User: The target is a PilZ domain-containing protein: MIQDTRRAPRRQPTDLVPVTDMLSEAQIGRLGNVSETGMLLLASVPLHDDALYQLRFALPERAGRATEIDVGVHLLWSEAAHAPGQAWAGFRFLTMSEPHRQRLRAWIAEEHLV
The starting antibody Fv, numbered sequentially along each of its heavy (HC) and light (LC) chains: VH: QITLKESGPTLVKPTQTLTLTCTVSGFSKHKTEIHWIRQPPGKALEWLGVIEHDGGTKYNAAFMSRLTITKDNSKNQVVLTMNNMDPVDTATYYCARFSEMPGFFDYWGQGTLVTVSS VL: DIQMTQSPSSLSASVGDRVTITCKASQDVRYELAWYQQKPGKAPKLLIYDARNLDTGVPDRFSGSGYGTDFTFTISSLQPEDIATYFCQQQYSYPFTFGQGTKLEIK

Backbone model:
Amino acid sequence: MIQDTRRAPRRQPTDLVPVTDMLSEAQIGRLGNVSETGMLLLASVPLHDDALYQLRFALPERAGRATEIDVGVHLLWSEAAHAPGQAWAGFRFLTMSEPHRQRLRAWIAEEHLV
Amino acid sequence: QITLKESGPTLVKPTQTLTLTCTVSGFSKHKTEIHWIRQPPGKALEWLGVIEHDGGTKYNAAFMSRLTITKDNSKNQVVLTMNNMDPVDTATYYCARFSEMPGFFDYWGQGTLVTVSS
Amino acid sequence: DIQMTQSPSSLSASVGDRVTITCKASQDVRYELAWYQQKPGKAPKLLIYDARNLDTGVPDRFSGSGYGTDFTFTISSLQPEDIATYFCQQQYSYPFTFGQGTKLEIK
């Protein structure tokens, strides 16, 4: 029996990418690495484990353009970061429109072209 | 504070079964992916296997026939069982947490030396 | 399994020297590579993740680069406390595999 042993591809943005809570309209941190199934956030506000959030961030594109991604997420964990008042937070994606999913997948695949 | 600590016997005779326990503390609810890794004296680290948050396991094929990793959530323990030990299995055994995002081993136990000898 | 081959296996250098260690993967691992430092009797300590990102609190004299199969780890100005063995490790696919290590000594 042959098993798929590869881990999901991921990409970390090279520039700062702010992440916004769509309900409060507040910035809650910056995007860490991201895969088709989840994302890492360096949070600048307190978050609640197991809570659901609706988040927005803009994927940096070539030529200065950016594509916004809206995603429903489940906060799996948060842990204190090195800097006071910051925490690393890991999310799994719950909902994402198919166009946003396709754009994210393409953005992740383009990492080696930069 | 996040910690991992390996415990178990330091001396095992050939053919015996090794049981090591990794006691974990301070982990976030859904960040409990624990790997077992060993290092024979003077040699490279060898990945043995993983137990994921949901209890799913993956094993290195080289050890799969004699290796079992289990989890006791009530005691915050992950248990390695390795059957039919041989002197070549002498190594320092580590448990370590893998952080899927961003993707690395962020916390390691101190390690425990297991010697397999008559 | 993806084999990780490090070069050199050992290295002796003076304080202040630039030190370079290479790691070659037998298959494309993209950026899924980490560098660890291990001092005698201690567990490995993460230095670099995703081939090029420093872990929090790691001095900036450490750096990493590469993509795919060829990776480089550099200490820009060697310090006495950098005596250790250094390992690369891929996490692209199971089983995770480690380089054989480079033992670094100070002259």
């Amino acid at each position: 029996m042959i098993q798929d042993t590869r881990r999901a591809p991921r990409r970390q943005p090279t520039d700062l990418v702010p992440v916004t809570d769509m309900l409060s309209e507040a910035q809650i941190g910056r995007l860490g690495n991201v895969s088709e199934t989840g994302m890492l956030l360096l949070a600048s506000v307190p978050l609640h484990d197991d809570a659901l959030y609706q988040l927005r961030f803009a994927l940096p594109e070539r030529a200065g353009r950016a594509t916004e991604i809206d995603v429903g997420v489940h906060l799996l964990w948060s842990e204190a970061a090195h800097a006071p008042g910051q925490a690393w937070a890991g999310f799994r994606f719950l909902t994402m429109s198919e166009p946003h999913r396709q754009r994210l997948r393409a953005w992740i695949a383009e990492e080696h072209l930069v | 504070q996040i910690t991992l600590k390996e415990s178990g016997p330091t001396l095992v005779k050939p053919t015996q079964t090794l049981t090591l326990t990794c006691t974990v503390s301070g982990f976030s609810k859904h960040k409990t992916e624990i790997h077992w890794i060993r290092q024979p004296p003077g040699k490279a680290l060898e990945w043995l296997g993983v137990i994921e948050h949901d209890g799913g396991t993956k094993y290195n094929a080289a050890f799969m026939s004699r290796l079992t990793i289990t989890k006791d959530n009530s005691k915050n323990q992950v248990v390695l069982t390795m059957n039919n030990m041989d002197p070549v299995d002498t190594a320092t055994y580590y448990c370590a947490r893998f952080s899927e995002m961003p993707g690395f081993f962020d916390y390691w136990g101190q390690g425990t030396l297991v010697t397999v000898s008559s | 399994d993806i084999q990780m081959t490090q070069s050199p296996s050992s290295l002796s250098a003076s304080v202040g020297d630039r030190v370079t260690i290479t790691c070659k993967a037998s298959q494309d691992v993209r950026y899924e590579l980490a560098w660890y430092q291990q001092k005698p009797g201690k567990a490995p300590k993460l230095l670099i993740y995703d081939a090029r990102n420093l872990d929090t609190g790691v001095p900036d004299r450490f750096s990493g680069s590469g993509y795919g199969t060829d990776f480089t780890f550099t200490i820009s100005s060697l310090q006495p406390e950098d005596i250790a063995t250094y390992f690369c490790q891929q996490q692209y696919s199971y089983p995770f595999t480690f380089g054989q290590g480079t033992k670094l000594e100070i002259k």

Model: All structures and outcomes here are computed predictions, plausible but untested by experiment.

User: HC P102 contacts target L40 and makes a backbone hydrogen bond to N33, while LC E32 forms salt bridges with target R7 and R10. Tighter or looser binding after HC P102->K / LC E32->R?

Model: Much looser, by prediction. No reliable bound arrangement emerges, and this step cannot separate the two substitutions. The starting design remains the incumbent.

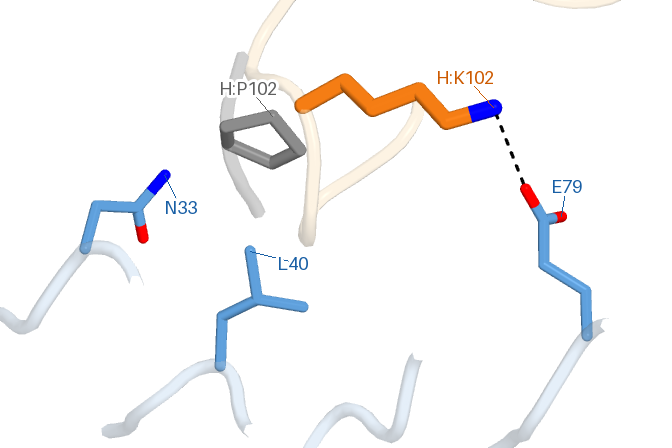
HC P102->K, with the old side chain gray, the new one orange, and target N33, L40 and E79 blue. Each close-up shows one of several predicted models, with close polar atoms joined by dashes; only those that persist from model to model count as bonds in the text.

User: LC Y94 rests against target T5, and their backbones share a hydrogen bond. Does LC Y94->L reduce binding?

Model: No, predicted binding holds. Leucine preserves both interactions, suggesting that the ring is dispensable, and LC T56 gains a backbone hydrogen bond to target H82. The incumbent keeps its tyrosine.

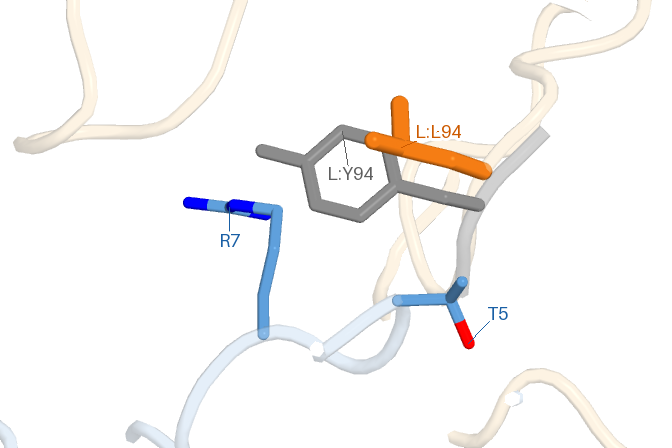
LC Y94->L with target T5 and R7.

User: HC E100 forms salt bridges with target R7 and R10, plus a backbone hydrogen bond to R10. What does HC E100->I do to affinity?

Model: It lowers predicted affinity sharply, leaving no dependable placement. Isoleucine cannot pair with the arginines, which probably explains the loss.

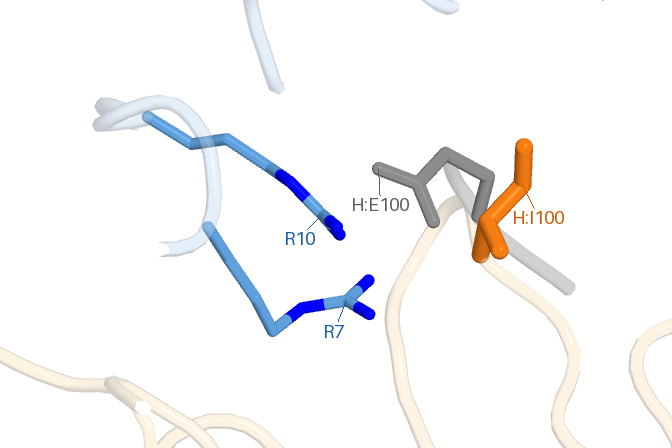
HC E100->I with target R7 and R10.

User: Back to the proline that touches target N33 and L40. Good or bad for binding: HC P102->K alone?

Model: Very bad in the model, and the docking becomes uncertain. Proline restricts the backbone, so it may hold this version of CDR-H3 in a shape that fits.

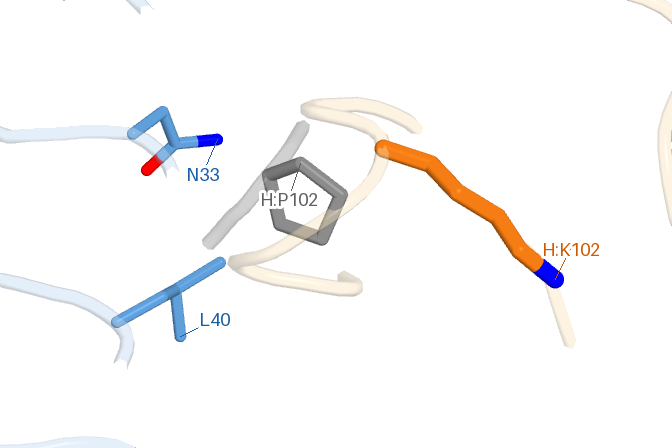
HC P102->K with target N33 and L40.

User: HC K31 lies against target W77 and forms a salt bridge with E79. Tighter or looser after HC K31->P?

Model: Tighter, as modelled, making this the incumbent. Proline keeps the W77 contact but gives up the salt bridge. HC H30 now meets target W77 and hydrogen-bonds to E79, leaving L76, while HC S28 loses target W77 and HC F98 loses target R7. A stiffer CDR-H1 may position the histidine better.

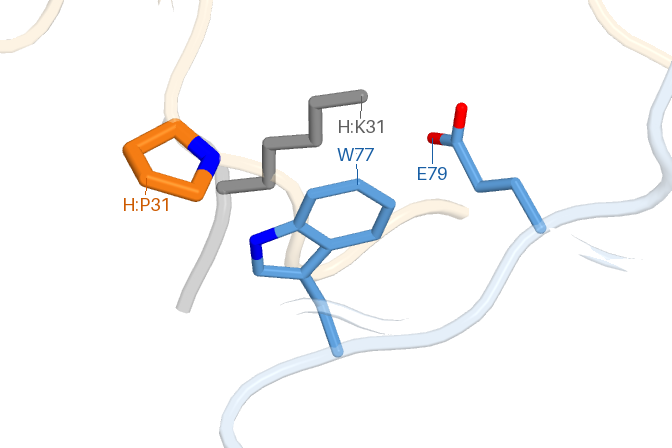
HC K31->P with target W77 and E79.

User: In this incumbent, HC Y107 leans on target H82. Does HC Y107->N reduce binding?

Model: Yes, predicted binding falls steeply, with no trustworthy complex. The small, polar asparagine probably cannot replace the ring's packing at the base of CDR-H3.

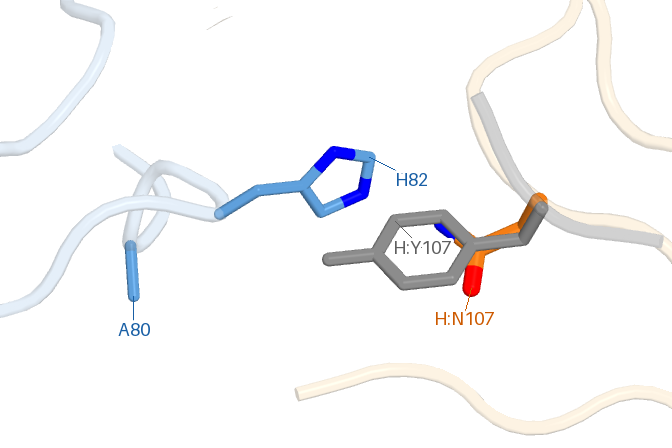
HC Y107->N, superimposed on the earlier design's pose, with target A80 and H82.

User: HC P102 now contacts target L40 and W88, and LC Y94 only grazes target R6. What does HC P102->K / LC Y94->L do to affinity?

Model: It greatly lowers expected affinity, and the binding position is unresolved. The earlier single substitutions point toward the lysine, though they come from a different background.

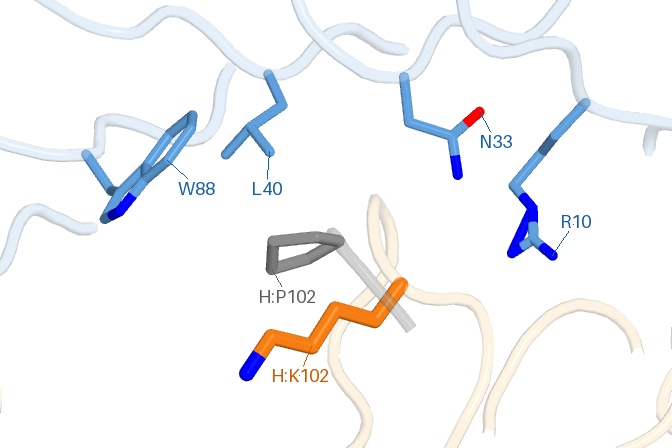
HC P102->K with target R10, N33, L40 and W88.

User: HC P31 sits against target W77, while LC F96 just brushes target R6. Good or bad for binding: HC P31->F / LC F96->D?

Model: Very bad, by prediction, with no convincing fit. Phenylalanine might reshape CDR-H1, or aspartate might disturb the usually hydrophobic junction between the antibody chains. Neither is tested alone.

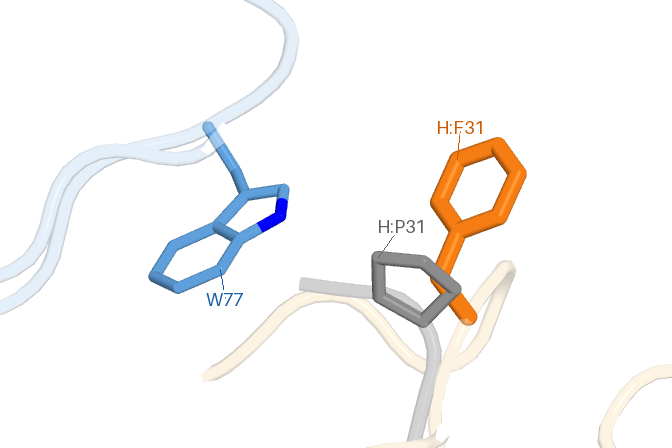
HC P31->F, superimposed on the earlier design's pose, with target W77.

User: The incumbent still has HC P102 against target L40 and W88. Tighter or looser after HC P102->K alone, with HC P31 in place?

Model: Far looser in the model, again without a reliable complex. The CDR-H1 proline apparently does nothing to accommodate this lysine.

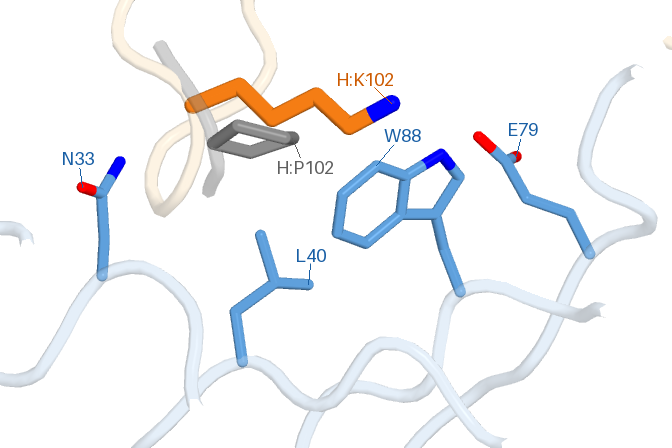
HC P102->K with target N33, L40, E79 and W88.

User: HC M101 touches target N33, M39 and L40, next to HC P102 on target L40 and W88. Does HC M101->W / HC P102->K reduce binding?

Model: No, it greatly increases predicted binding, and both substitutions join the incumbent. Tryptophan spreads across target R10, M39, L76, W77, G90 and F91, with a backbone hydrogen bond to N33. Lysine lies along target W88 and forms a salt bridge with E79. Since lysine fares badly beside methionine, the large ring probably anchors the loop where lysine becomes useful. Target R7 meanwhile loses its bonds to HC E100, LC E32 and LC D50.

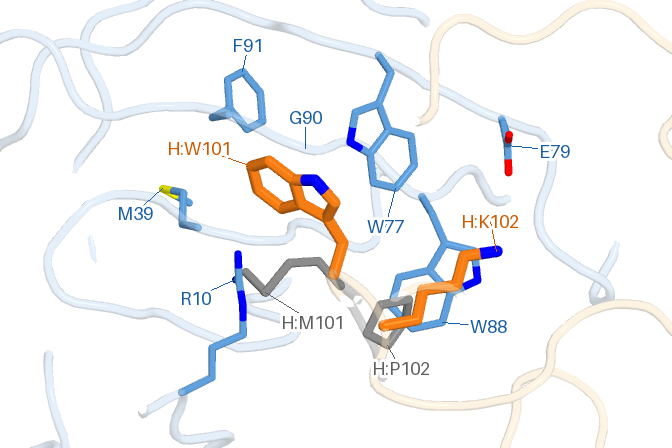
HC M101->W / HC P102->K with target R10, M39, W77, E79, W88, G90 and F91.

User: Given that broad patch under the tryptophan, what does HC W101->Y do to affinity?

Model: It lowers computed affinity substantially. Tyrosine retains the bond to target N33 and contact with W77 and G90, but loses R10, M39, L76 and F91. Its smaller ring seems unable to cover this largely hydrophobic surface.

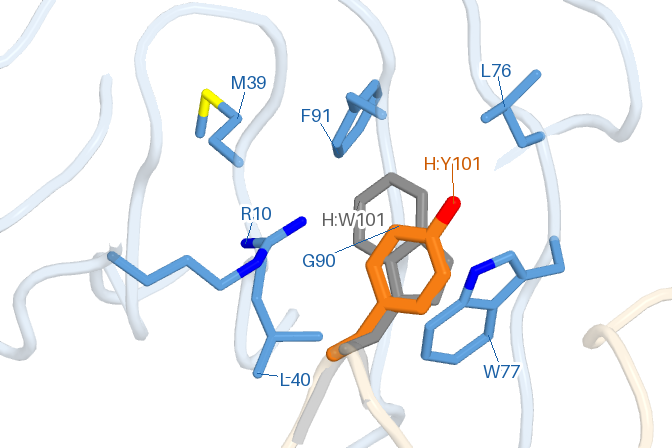
HC W101->Y with target R10, M39, L76, W77, G90 and F91.

User: LC R52 forms a salt bridge with target E111. Good or bad for binding: LC R52->L?

Model: Neither, as predicted. Leucine touches target T14 instead, which may offset the lost bridge, or the bridge may contribute little. The incumbent keeps arginine.

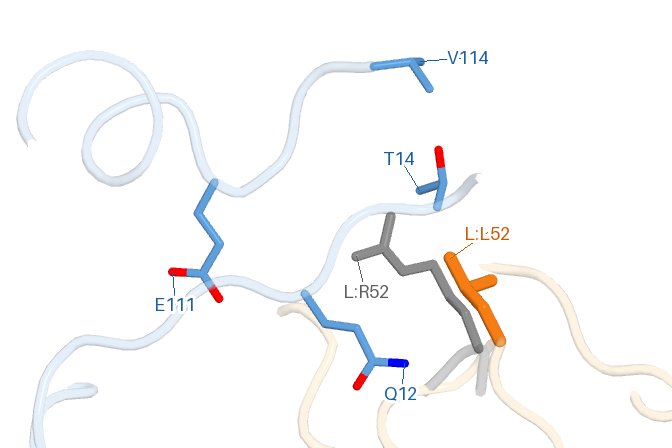
LC R52->L with target Q12, T14, E111 and V114.

User: HC F98 has no consistent target contact, while LC Y31 touches target E111 and hydrogen-bonds to the V114 backbone. Tighter or looser after HC F98->D / LC Y31->R?

Model: Much looser, the model predicts. Aspartate pairs with target R6 and R7. Arginine pairs with target E111 and bonds to the R10 backbone, though close to R10's positive charge. Other bonds form too, but HC S28 and H30 lose contacts with target E79. Those losses, repulsion or lost support from the phenylalanine might outweigh the new salt bridges; neither substitution can be singled out.

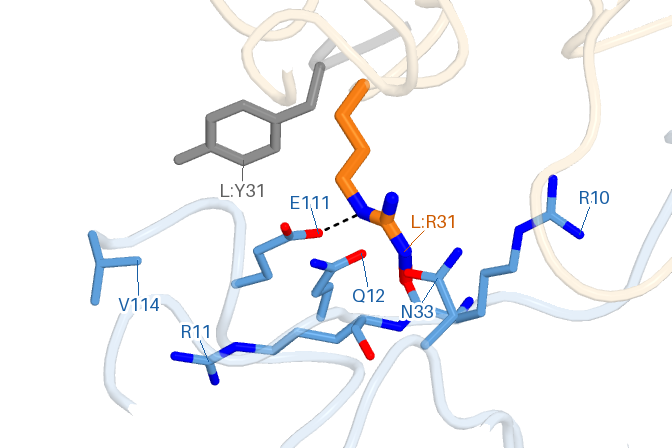
LC Y31->R with target R10, R11, Q12, N33, E111 and V114.

User: LC E32 no longer has a stable partner on the target. Does LC E32->R reduce binding?

Model: No, it increases predicted binding and enters the incumbent. The contacts do not explain why: the arginine sits near target R7, and HC K58 approaches target R6, both like-charge pairings.

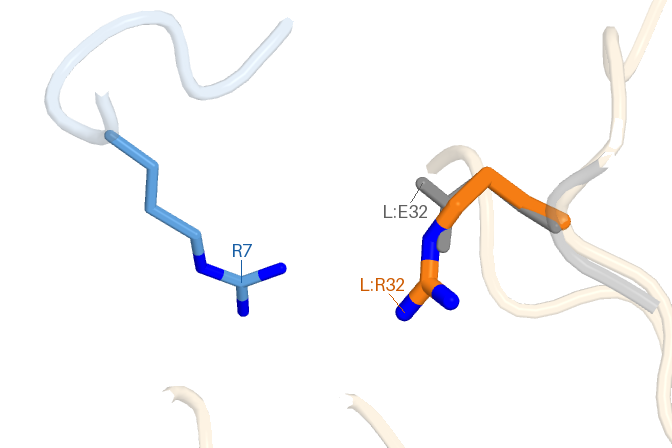
LC E32->R with target R7.

User: HC K102 pairs with target E79 and rests on W88. What does the reversion HC K102->P do to affinity?

Model: It lowers modelled affinity sharply, so lysine stays. Proline contacts target L40 and W88 and bonds through its backbone to N33, but the salt bridge disappears. HC W101 trades its bond to target N33 and its L76 contact for packing against N33 and L40. This suggests that lysine both supplies a charge and helps seat the tryptophan.

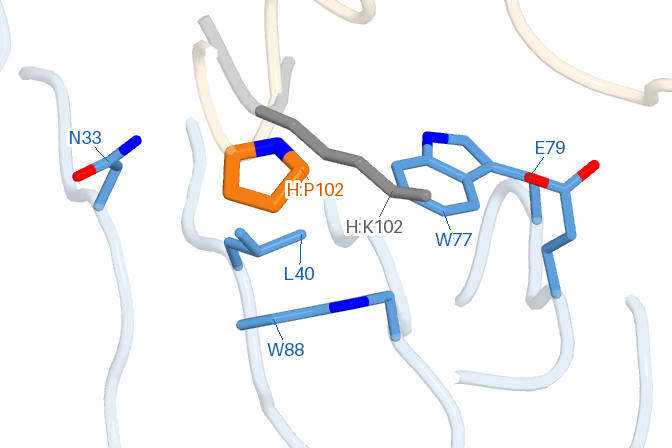
HC K102->P with target N33, L40, W77, E79 and W88.

User: Which design comes out best overall?

Model: The one carrying HC K31->P / HC M101->W / HC P102->K / LC E32->R. It is predicted to bind far better than the start, with a confidently modelled interface.

Its sequence: VH: QITLKESGPTLVKPTQTLTLTCTVSGFSKHPTEIHWIRQPPGKALEWLGVIEHDGGTKYNAAFMSRLTITKDNSKNQVVLTMNNMDPVDTATYYCARFSEWKGFFDYWGQGTLVTVSS VL: DIQMTQSPSSLSASVGDRVTITCKASQDVRYRLAWYQQKPGKAPKLLIYDARNLDTGVPDRFSGSGYGTDFTFTISSLQPEDIATYFCQQQYSYPFTFGQGTKLEIK

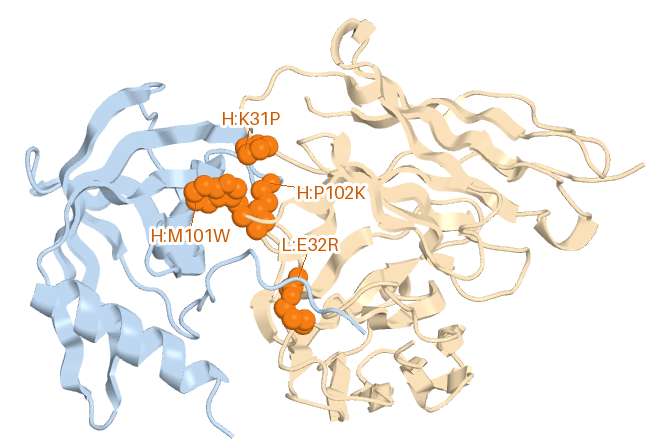
The whole final complex, with the target pale blue, the binder pale orange and side chains that differ from the start as orange spheres.

User: What does this target want from a binder?

Model: The predictions favor tryptophan at HC 101, covering target L76, W77, G90 and F91, together with lysine at HC 102, reaching target E79 and W88. HC S28, H30 and R97 also engage target E79 through hydrogen bonds or opposite charge, and proline is preferred to lysine at HC 31. Glutamate at HC 100 and tyrosine at HC 107 look worth keeping, though each is tested against only one replacement, in an earlier design.

On the light chain, arginine is favored at LC 32 alongside the altered CDR-H3, for unclear reasons, while LC 52 and LC 94 tolerate leucine.

The predictions argue against shrinking HC W101 to tyrosine, installing HC K102 beside methionine, or restoring HC P102 beside tryptophan. They also disfavor both paired changes that replace a CDR3 phenylalanine with aspartate, even the one that adds salt bridges.